Nanobody design against a predicted NifX-family Fe-Mo cluster-binding protein

The target, a predicted NifX-family Fe-Mo cluster-binding protein from unclassified Lachnospiraceae, possibly one domain of it: MAVRVGFASIDGNIIDQHFGHARFWQIYDIYEDDAKFVEVRKSYPACNGHCEGGFTDLIELLGDCQAIFTVKIGEGAAQAVLLKGIRVFEAQGSLVNIISALIEQNALADLEKKEEDRATQQT

The starting nanobody, numbered sequentially like the target: QVQLQESGGGLVQAGGSLRLSCAASGHTRGILAMGWFRQAPGKEREFVGAIQWIGGSTSYADSVKDRFTISRDNAKNTVYLEMNNLKPEDTAVYYCAADRYHAYFYYDPDYYDYWGQGTQVTVSS

Co-folded model of the target and the binder:
Amino acid sequence: MAVRVGFASIDGNIIDQHFGHARFWQIYDIYEDDAKFVEVRKSYPACNGHCEGGFTDLIELLGDCQAIFTVKIGEGAAQAVLLKGIRVFEAQGSLVNIISALIEQNALADLEKKEEDRATQQT
Amino acid sequence: QVQLQESGGGLVQAGGSLRLSCAASGHTRGILAMGWFRQAPGKEREFVGAIQWIGGSTSYADSVKDRFTISRDNAKNTVYLEMNNLKPEDTAVYYCAADRYHAYFYYDPDYYDYWGQGTQVTVSS
Repeated sequence: MAVRVGFASIDGNIIDQHFGHARFWQIYDIYEDDAKFVEVRKSYPACNGHCEGGFTDLIELLGDCQAIFTVKIGEGAAQAVLLKGIRVFEAQGSLVNIISALIEQNALADLEKKEEDRATQQT
Repeated sequence: QVQLQESGGGLVQAGGSLRLSCAASGHTRGILAMGWFRQAPGKEREFVGAIQWIGGSTSYADSVKDRFTISRDNAKNTVYLEMNNLKPEDTAVYYCAADRYHAYFYYDPDYYDYWGQGTQVTVSS
């Protein structure tokens, strides 16, 4: 079972965008021993505090992700993201290095178990 | 279950330094962040600093910024708190905490599910 993650990255090399200003998200599926690029998703920057639903569209765009990585995120946005079951990490640097660390440390293993547990609980 | 064990506390003169360690054992896969908190007698537990497991981002309370540094040994599941230029006001029991479920909310003790027993740091004037 793959863990789907999103990286706030313009060109797929480094994490380089703040959550509220992100225009491009690089989507990967992370397996126990590998990672697969899925697609690039385009987004529009959230409103500068004057729109009630400023994060709703972005969170919906990322709704299938179990984790996202961005340079910075505000407290309110982080709470909204978590309420949808998405874990957010503030990170900088190379996507390749972060992906390698995710695989090596099996850092999102509980998310993968939850998928298996949900399937079992449905029966 | 995750077990956390702090070490490195003790008595030190003002202006001195200490290094605390927090070793995580048990079911340590999936730790998302580790934090340091402290509690002085008669006071509420307060945030000292934290490190995200992936990416290595660190954050600190204003009262310790520029004096305390958090680092991590990924291979050993161990986090360190290097405390420099210690002041009597830093006297407290220091606790290590681990978060497996929330990620971002490093400053809030309610978002940590596992806690160590604490180690006493006493700074004499």

All structures and outcomes here are computed predictions, not measurements.

1. The edit L32V, in CDR1, is predicted to bind worse than the starting design, which remains the reference. Both leucine and valine lie against the target's Phe89, and the binder's Tyr104 even gains a hydrogen bond to the target's Glu75 backbone. The shorter valine may fit the ring less snugly, but the contacts alone do not explain the decline.

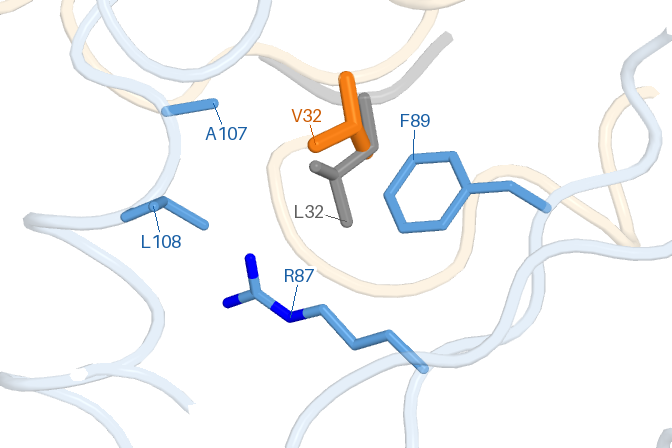
L32V near the target's Arg87, Phe89, Ala107 and Leu108, with the old side chain gray, the new one orange and target residues blue. The close-ups each come from a single predicted structure, whose polar contacts are dashed; some don't hold up in repeat predictions, and the text doesn't count them.

2. With Y101Q in CDR3, the design is predicted to bind better and becomes the reference. Tyrosine holds the target's Arg87 through a backbone hydrogen bond. Glutamine keeps that bond, adds another to Arg87 and contacts the target's Glu112; its flexible amide plausibly suits these charged neighbors better than a rigid ring. The binder's Tyr104 also gains a bond to the target's Glu75 backbone.

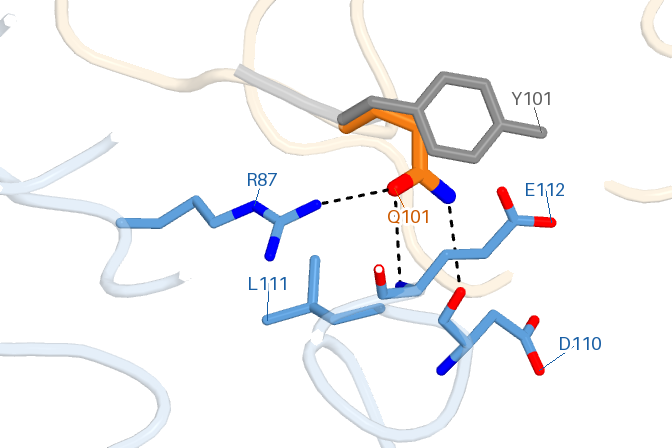
Y101Q with the target's Arg87, Asp110, Leu111 and Glu112.

3. Pairing Q52N in CDR2 with F105Y in CDR3 gives a design predicted to bind far worse, and both edits are dropped. The variant cannot be placed reliably on the target. In the reference, Gln52 touches the target's Phe89 and hydrogen-bonds to its Glu90 backbone, while Phe105 rests on the target helix bearing Ala78, Gln79 and Leu82. Asparagine may fall short, or the added hydroxyl may be hard to accommodate.

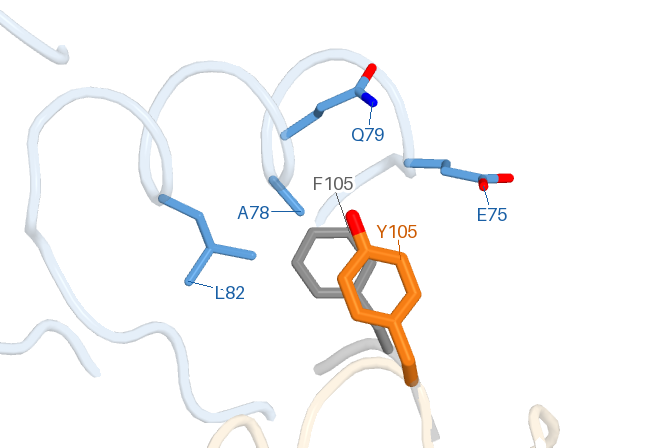
F105Y with the target's Glu75, Ala78, Gln79 and Leu82.

4. The CDR3 edits A103N and F105L are also predicted to bind far worse, leaving the reference unchanged. Again the binding geometry is uncertain. Ala103 ordinarily sits against the target's Arg87 and Phe89, where a larger, polar amide may not fit. Leucine at 105 stays hydrophobic but gives up the broad ring that covers the target helix. Either change could be responsible.

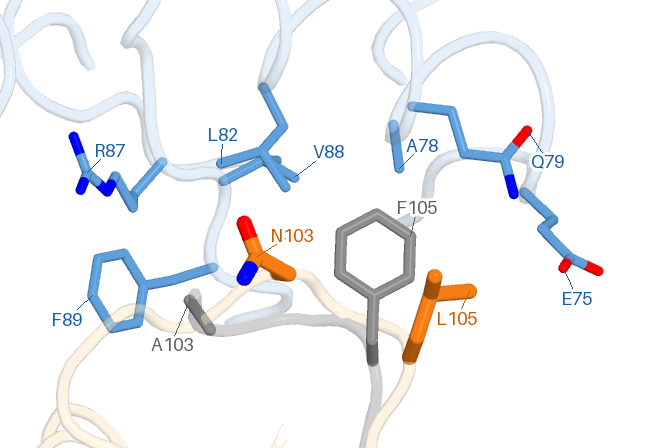
A103N and F105L, laid onto the reference pose, with the target's Ala78, Gln79, Leu82, Arg87 and Phe89.

5. A design combining A33Q in CDR1 with W53F in CDR2 is predicted to bind better, and both edits enter the reference. Position 33 has no persistent target contact before or after. Trp53 only grazes the target's Gln105, whereas Phe53 hydrogen-bonds to it through the binder's backbone, perhaps because the smaller ring lets the loop settle differently. The binder's Gln52 loses its bond to the target's Glu90. Neither edit can be credited alone.

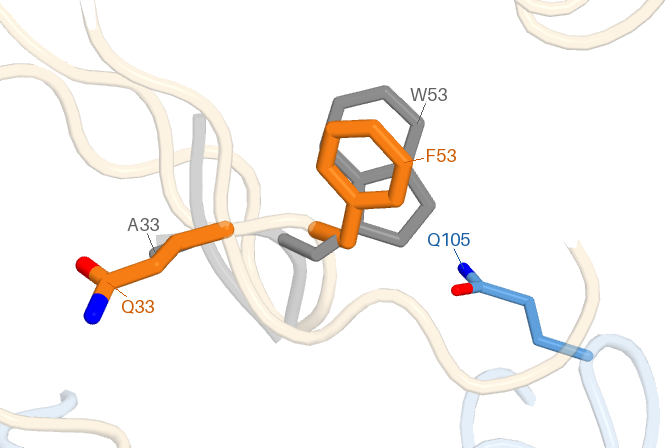
W53F and A33Q with the target's Gln105.

6. F53V in CDR2 and R100L in CDR3 are together predicted to bind far worse and are discarded. Val53 loses the backbone bond to the target's Gln105, and uncharged Leu100 cannot replace arginine's salt bridge to the target's Asp110. The disturbance spreads: the binder's Ile54 leaves the target's Phe89, and its Gln101 loses hydrogen bonds to the target's Arg87 and Glu112. The lost charge pair is a plausible cause, though it is not tested separately.

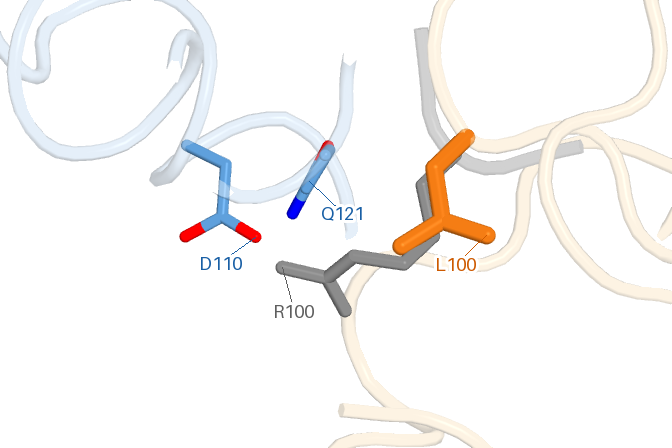
R100L with the target's Asp110 and Gln121.

7. Replacing two CDR3 tyrosines, by Y104G and Y107L, yields a variant predicted to bind far worse, and the reference stands. No dependable arrangement of the complex emerges. In the reference, Tyr104 lies among the target's Ile73, Glu75, Ala78, Val88 and Glu90 and hydrogen-bonds to the backbone of Ile73 and Glu75. Tyr107 also bonds to that Glu75. Glycine would vacate the site, and leucine has no hydroxyl to offer.

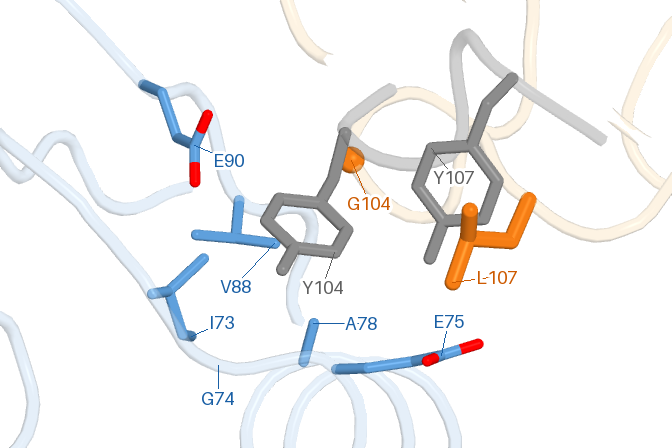
Y104G and Y107L with the target's Ile73, Glu75, Ala78, Val88 and Glu90.

8. F53L, accompanied by the reversion Q101Y, is predicted to bind worse; neither is kept. Leu53 merely brushes the target's Gln105, without phenylalanine's backbone bond. Tyr101 retains its backbone bond to the target's Arg87 but gives up glutamine's additional bond there and its contacts with the target's Glu112. This agrees with trial 2, so the reversion probably contributes.

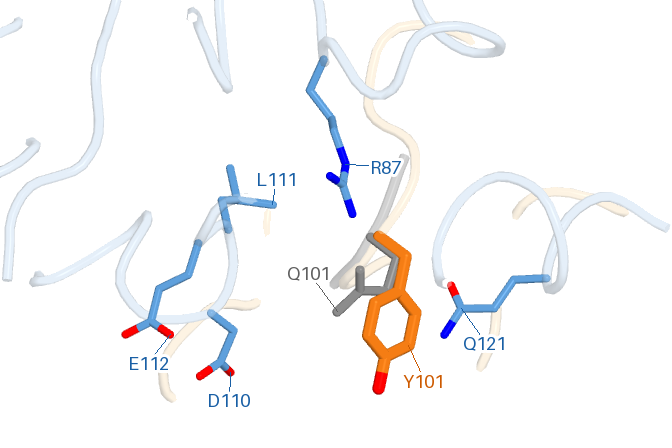
Q101Y with the target's Arg87, Asp110, Leu111, Glu112 and Gln121.

9. The single CDR2 edit I54M is predicted to bind worse, so isoleucine stays. Ile54 occupies a hydrophobic patch formed by the target's Phe89, Ile98, Leu102 and Ala107. Methionine loses Ile98 but keeps the others and reaches the target's Phe69 and Ala101. Wider reach brings no predicted benefit, possibly because a flexible chain fits less firmly than compact, branched isoleucine.

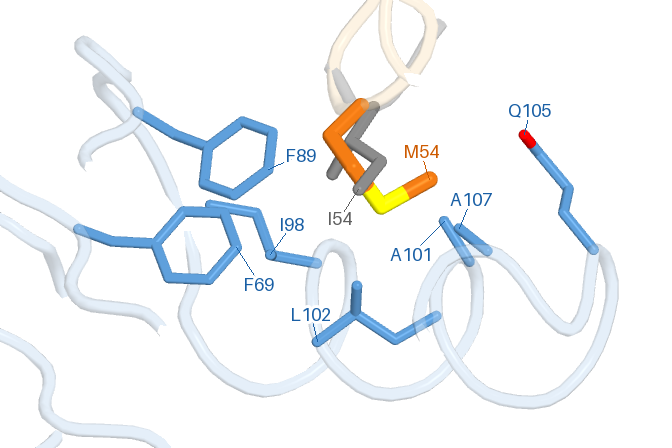
I54M with the target's Phe69, Phe89, Ile98, Ala101, Leu102 and Ala107.

10. On its own, Y104G is predicted to bind far worse and is set aside. Even with Tyr107 intact, the binder has no well-defined position. Removing the ring that spans the target's Ile73, Ala78 and Val88 appears to remove an anchor, and glycine may also loosen CDR3. This edit suffices for an outcome like that of trial 7, leaving the effect of Y107L unknown.

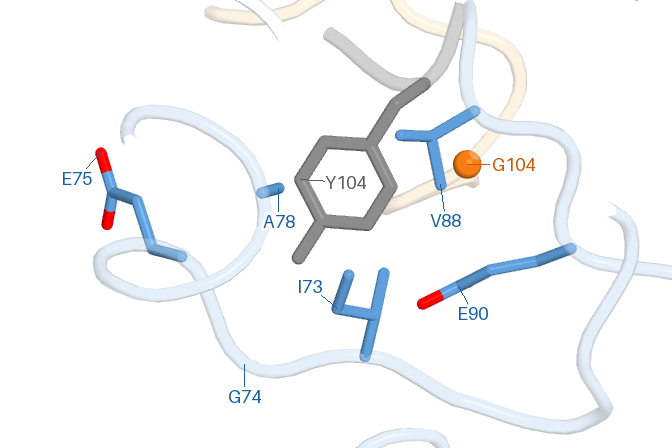
Y104G with the target's Ile73, Gly74, Glu75, Ala78, Val88 and Glu90.

11. When H102M and A103Y are combined in CDR3, the design is predicted to bind far worse, and the reference is retained. His102 lightly touches the target's Leu82 and Arg87; methionine instead meets its Phe89. Tyr103 keeps alanine's contact with Arg87 but trades Phe89 for Leu82. The binder's Leu32 and Ile54 gain contacts with the target's Ala107 and Ala101, respectively, while its Tyr104 loses the bond to the target's Glu75 backbone. The bulky new ring may be shifting the loop.

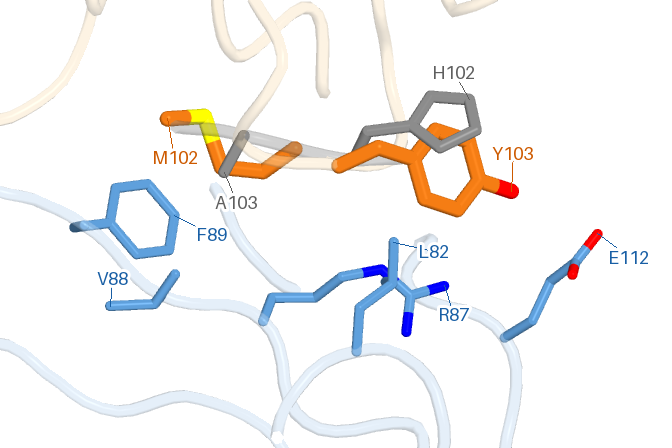
A103Y and H102M with the target's Leu82, Arg87, Val88, Phe89 and Glu112.

12. R29T in CDR1, made with H102I in CDR3, is predicted to bind worse, and the pair is not adopted. Arg29 lies against the target's Asn106, whereas the shorter threonine only skims its Gln105. Ile102 makes firmer contact with the target's Leu82 than histidine does. However, the binder's Ile54 leaves the target's Phe89, and its Gln101 loses bonds to the target's Arg87 and Glu112. These losses may outweigh the local hydrophobic gain.

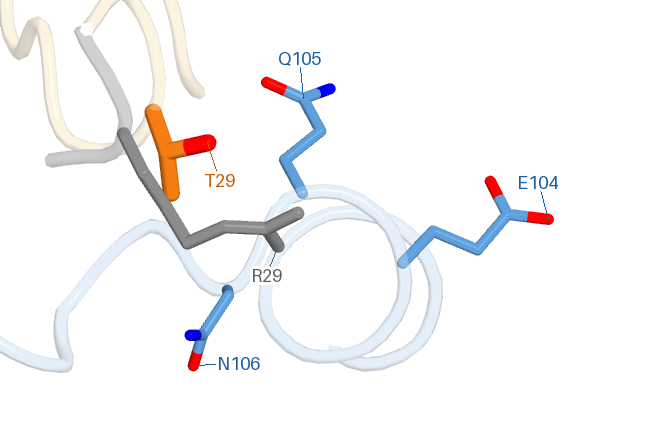
R29T with the target's Glu104, Gln105 and Asn106.

13. The prediction for I54N in CDR2 with Q101T in CDR3 is far worse binding, so neither carries forward. The variant's placement is too uncertain to assign contacts. Asparagine would bring a polar amide to the target's hydrophobic patch around Leu102, and threonine may be too short for glutamine's reach to the target's Arg87 and Glu112.

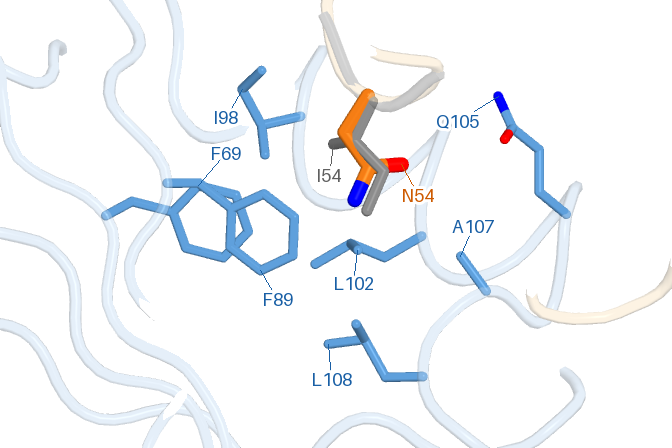
I54N, laid onto the reference pose, with the target's Phe69, Phe89, Ile98, Leu102 and Ala107.

14. G55P in CDR2 is predicted to bind better and becomes part of the reference. Glycine has no lasting target contact, while proline rests against the target's Ala91 and probably stiffens the loop. The binder's Ile54 gains the target's Ala101 and leaves Phe89, and framework Arg72 forms a hydrogen bond to the target's Gln105. The improvement comes although the binder's Arg29 leaves the target's Asn106 and its Gln101 loses the additional bond to the target's Arg87.

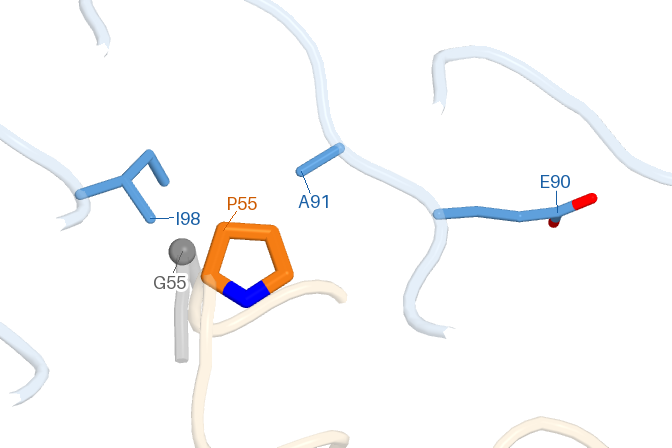
G55P with the target's Glu90, Ala91 and Ile98.

15. With I54L in CDR2 and Y111N in CDR3, the design is predicted to bind worse, and the reference holds. Leu54 keeps the target's Leu102 and regains Phe89 but loses Phe69, Ile98, Ala101 and Ala107. Tyr111 hydrogen-bonds to the target's Gln79 and contacts its Leu82; the shorter asparagine does neither. The binder's Arg72 also releases the target's Gln105. Gains by the binder's Arg29, with the target's Asn106, and Gln101, with the target's Arg87 and Asp110, apparently do not compensate.

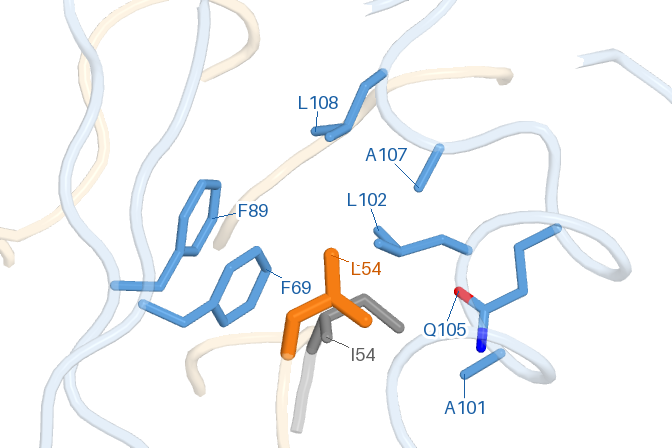
I54L with the target's Phe69, Phe89, Ala101, Leu102 and Ala107.

The best design is that of trial 14, carrying A33Q, W53F, G55P and Y101Q. It is predicted to bind far better than the start, with a confidently modelled interface.

Its sequence: QVQLQESGGGLVQAGGSLRLSCAASGHTRGILQMGWFRQAPGKEREFVGAIQFIPGSTSYADSVKDRFTISRDNAKNTVYLEMNNLKPEDTAVYYCAADRQHAYFYYDPDYYDYWGQGTQVTVSS

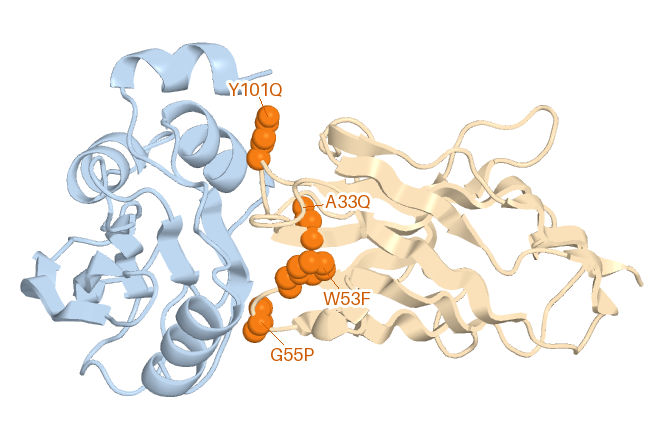
The final complex, with the target pale blue, the binder pale orange and side chains that differ from the start as orange spheres.

Against this target, the predictions favor tyrosine at binder position 104, reaching the target's Ile73 and Glu75 backbone, and isoleucine at 54 in the hydrophobic patch around the target's Leu102. Proline at 55 suits the target's Ala91, leucine at 32 its Phe89, and glutamine at 101 the surroundings of its Arg87.

With less certainty, since the evidence comes from paired edits, they favor Gln33 with Phe53, a positive Arg100 opposite the target's Asp110, a small Ala103 against its Arg87 and Phe89, and aromatic Phe105, Tyr107 and Tyr111 along its helix from Glu75 to Leu82. They disfavor removing the binder's Tyr104 ring, shortening Leu32 or exchanging Ile54 for methionine, and more tentatively, polarity at 54 or bulk at 103.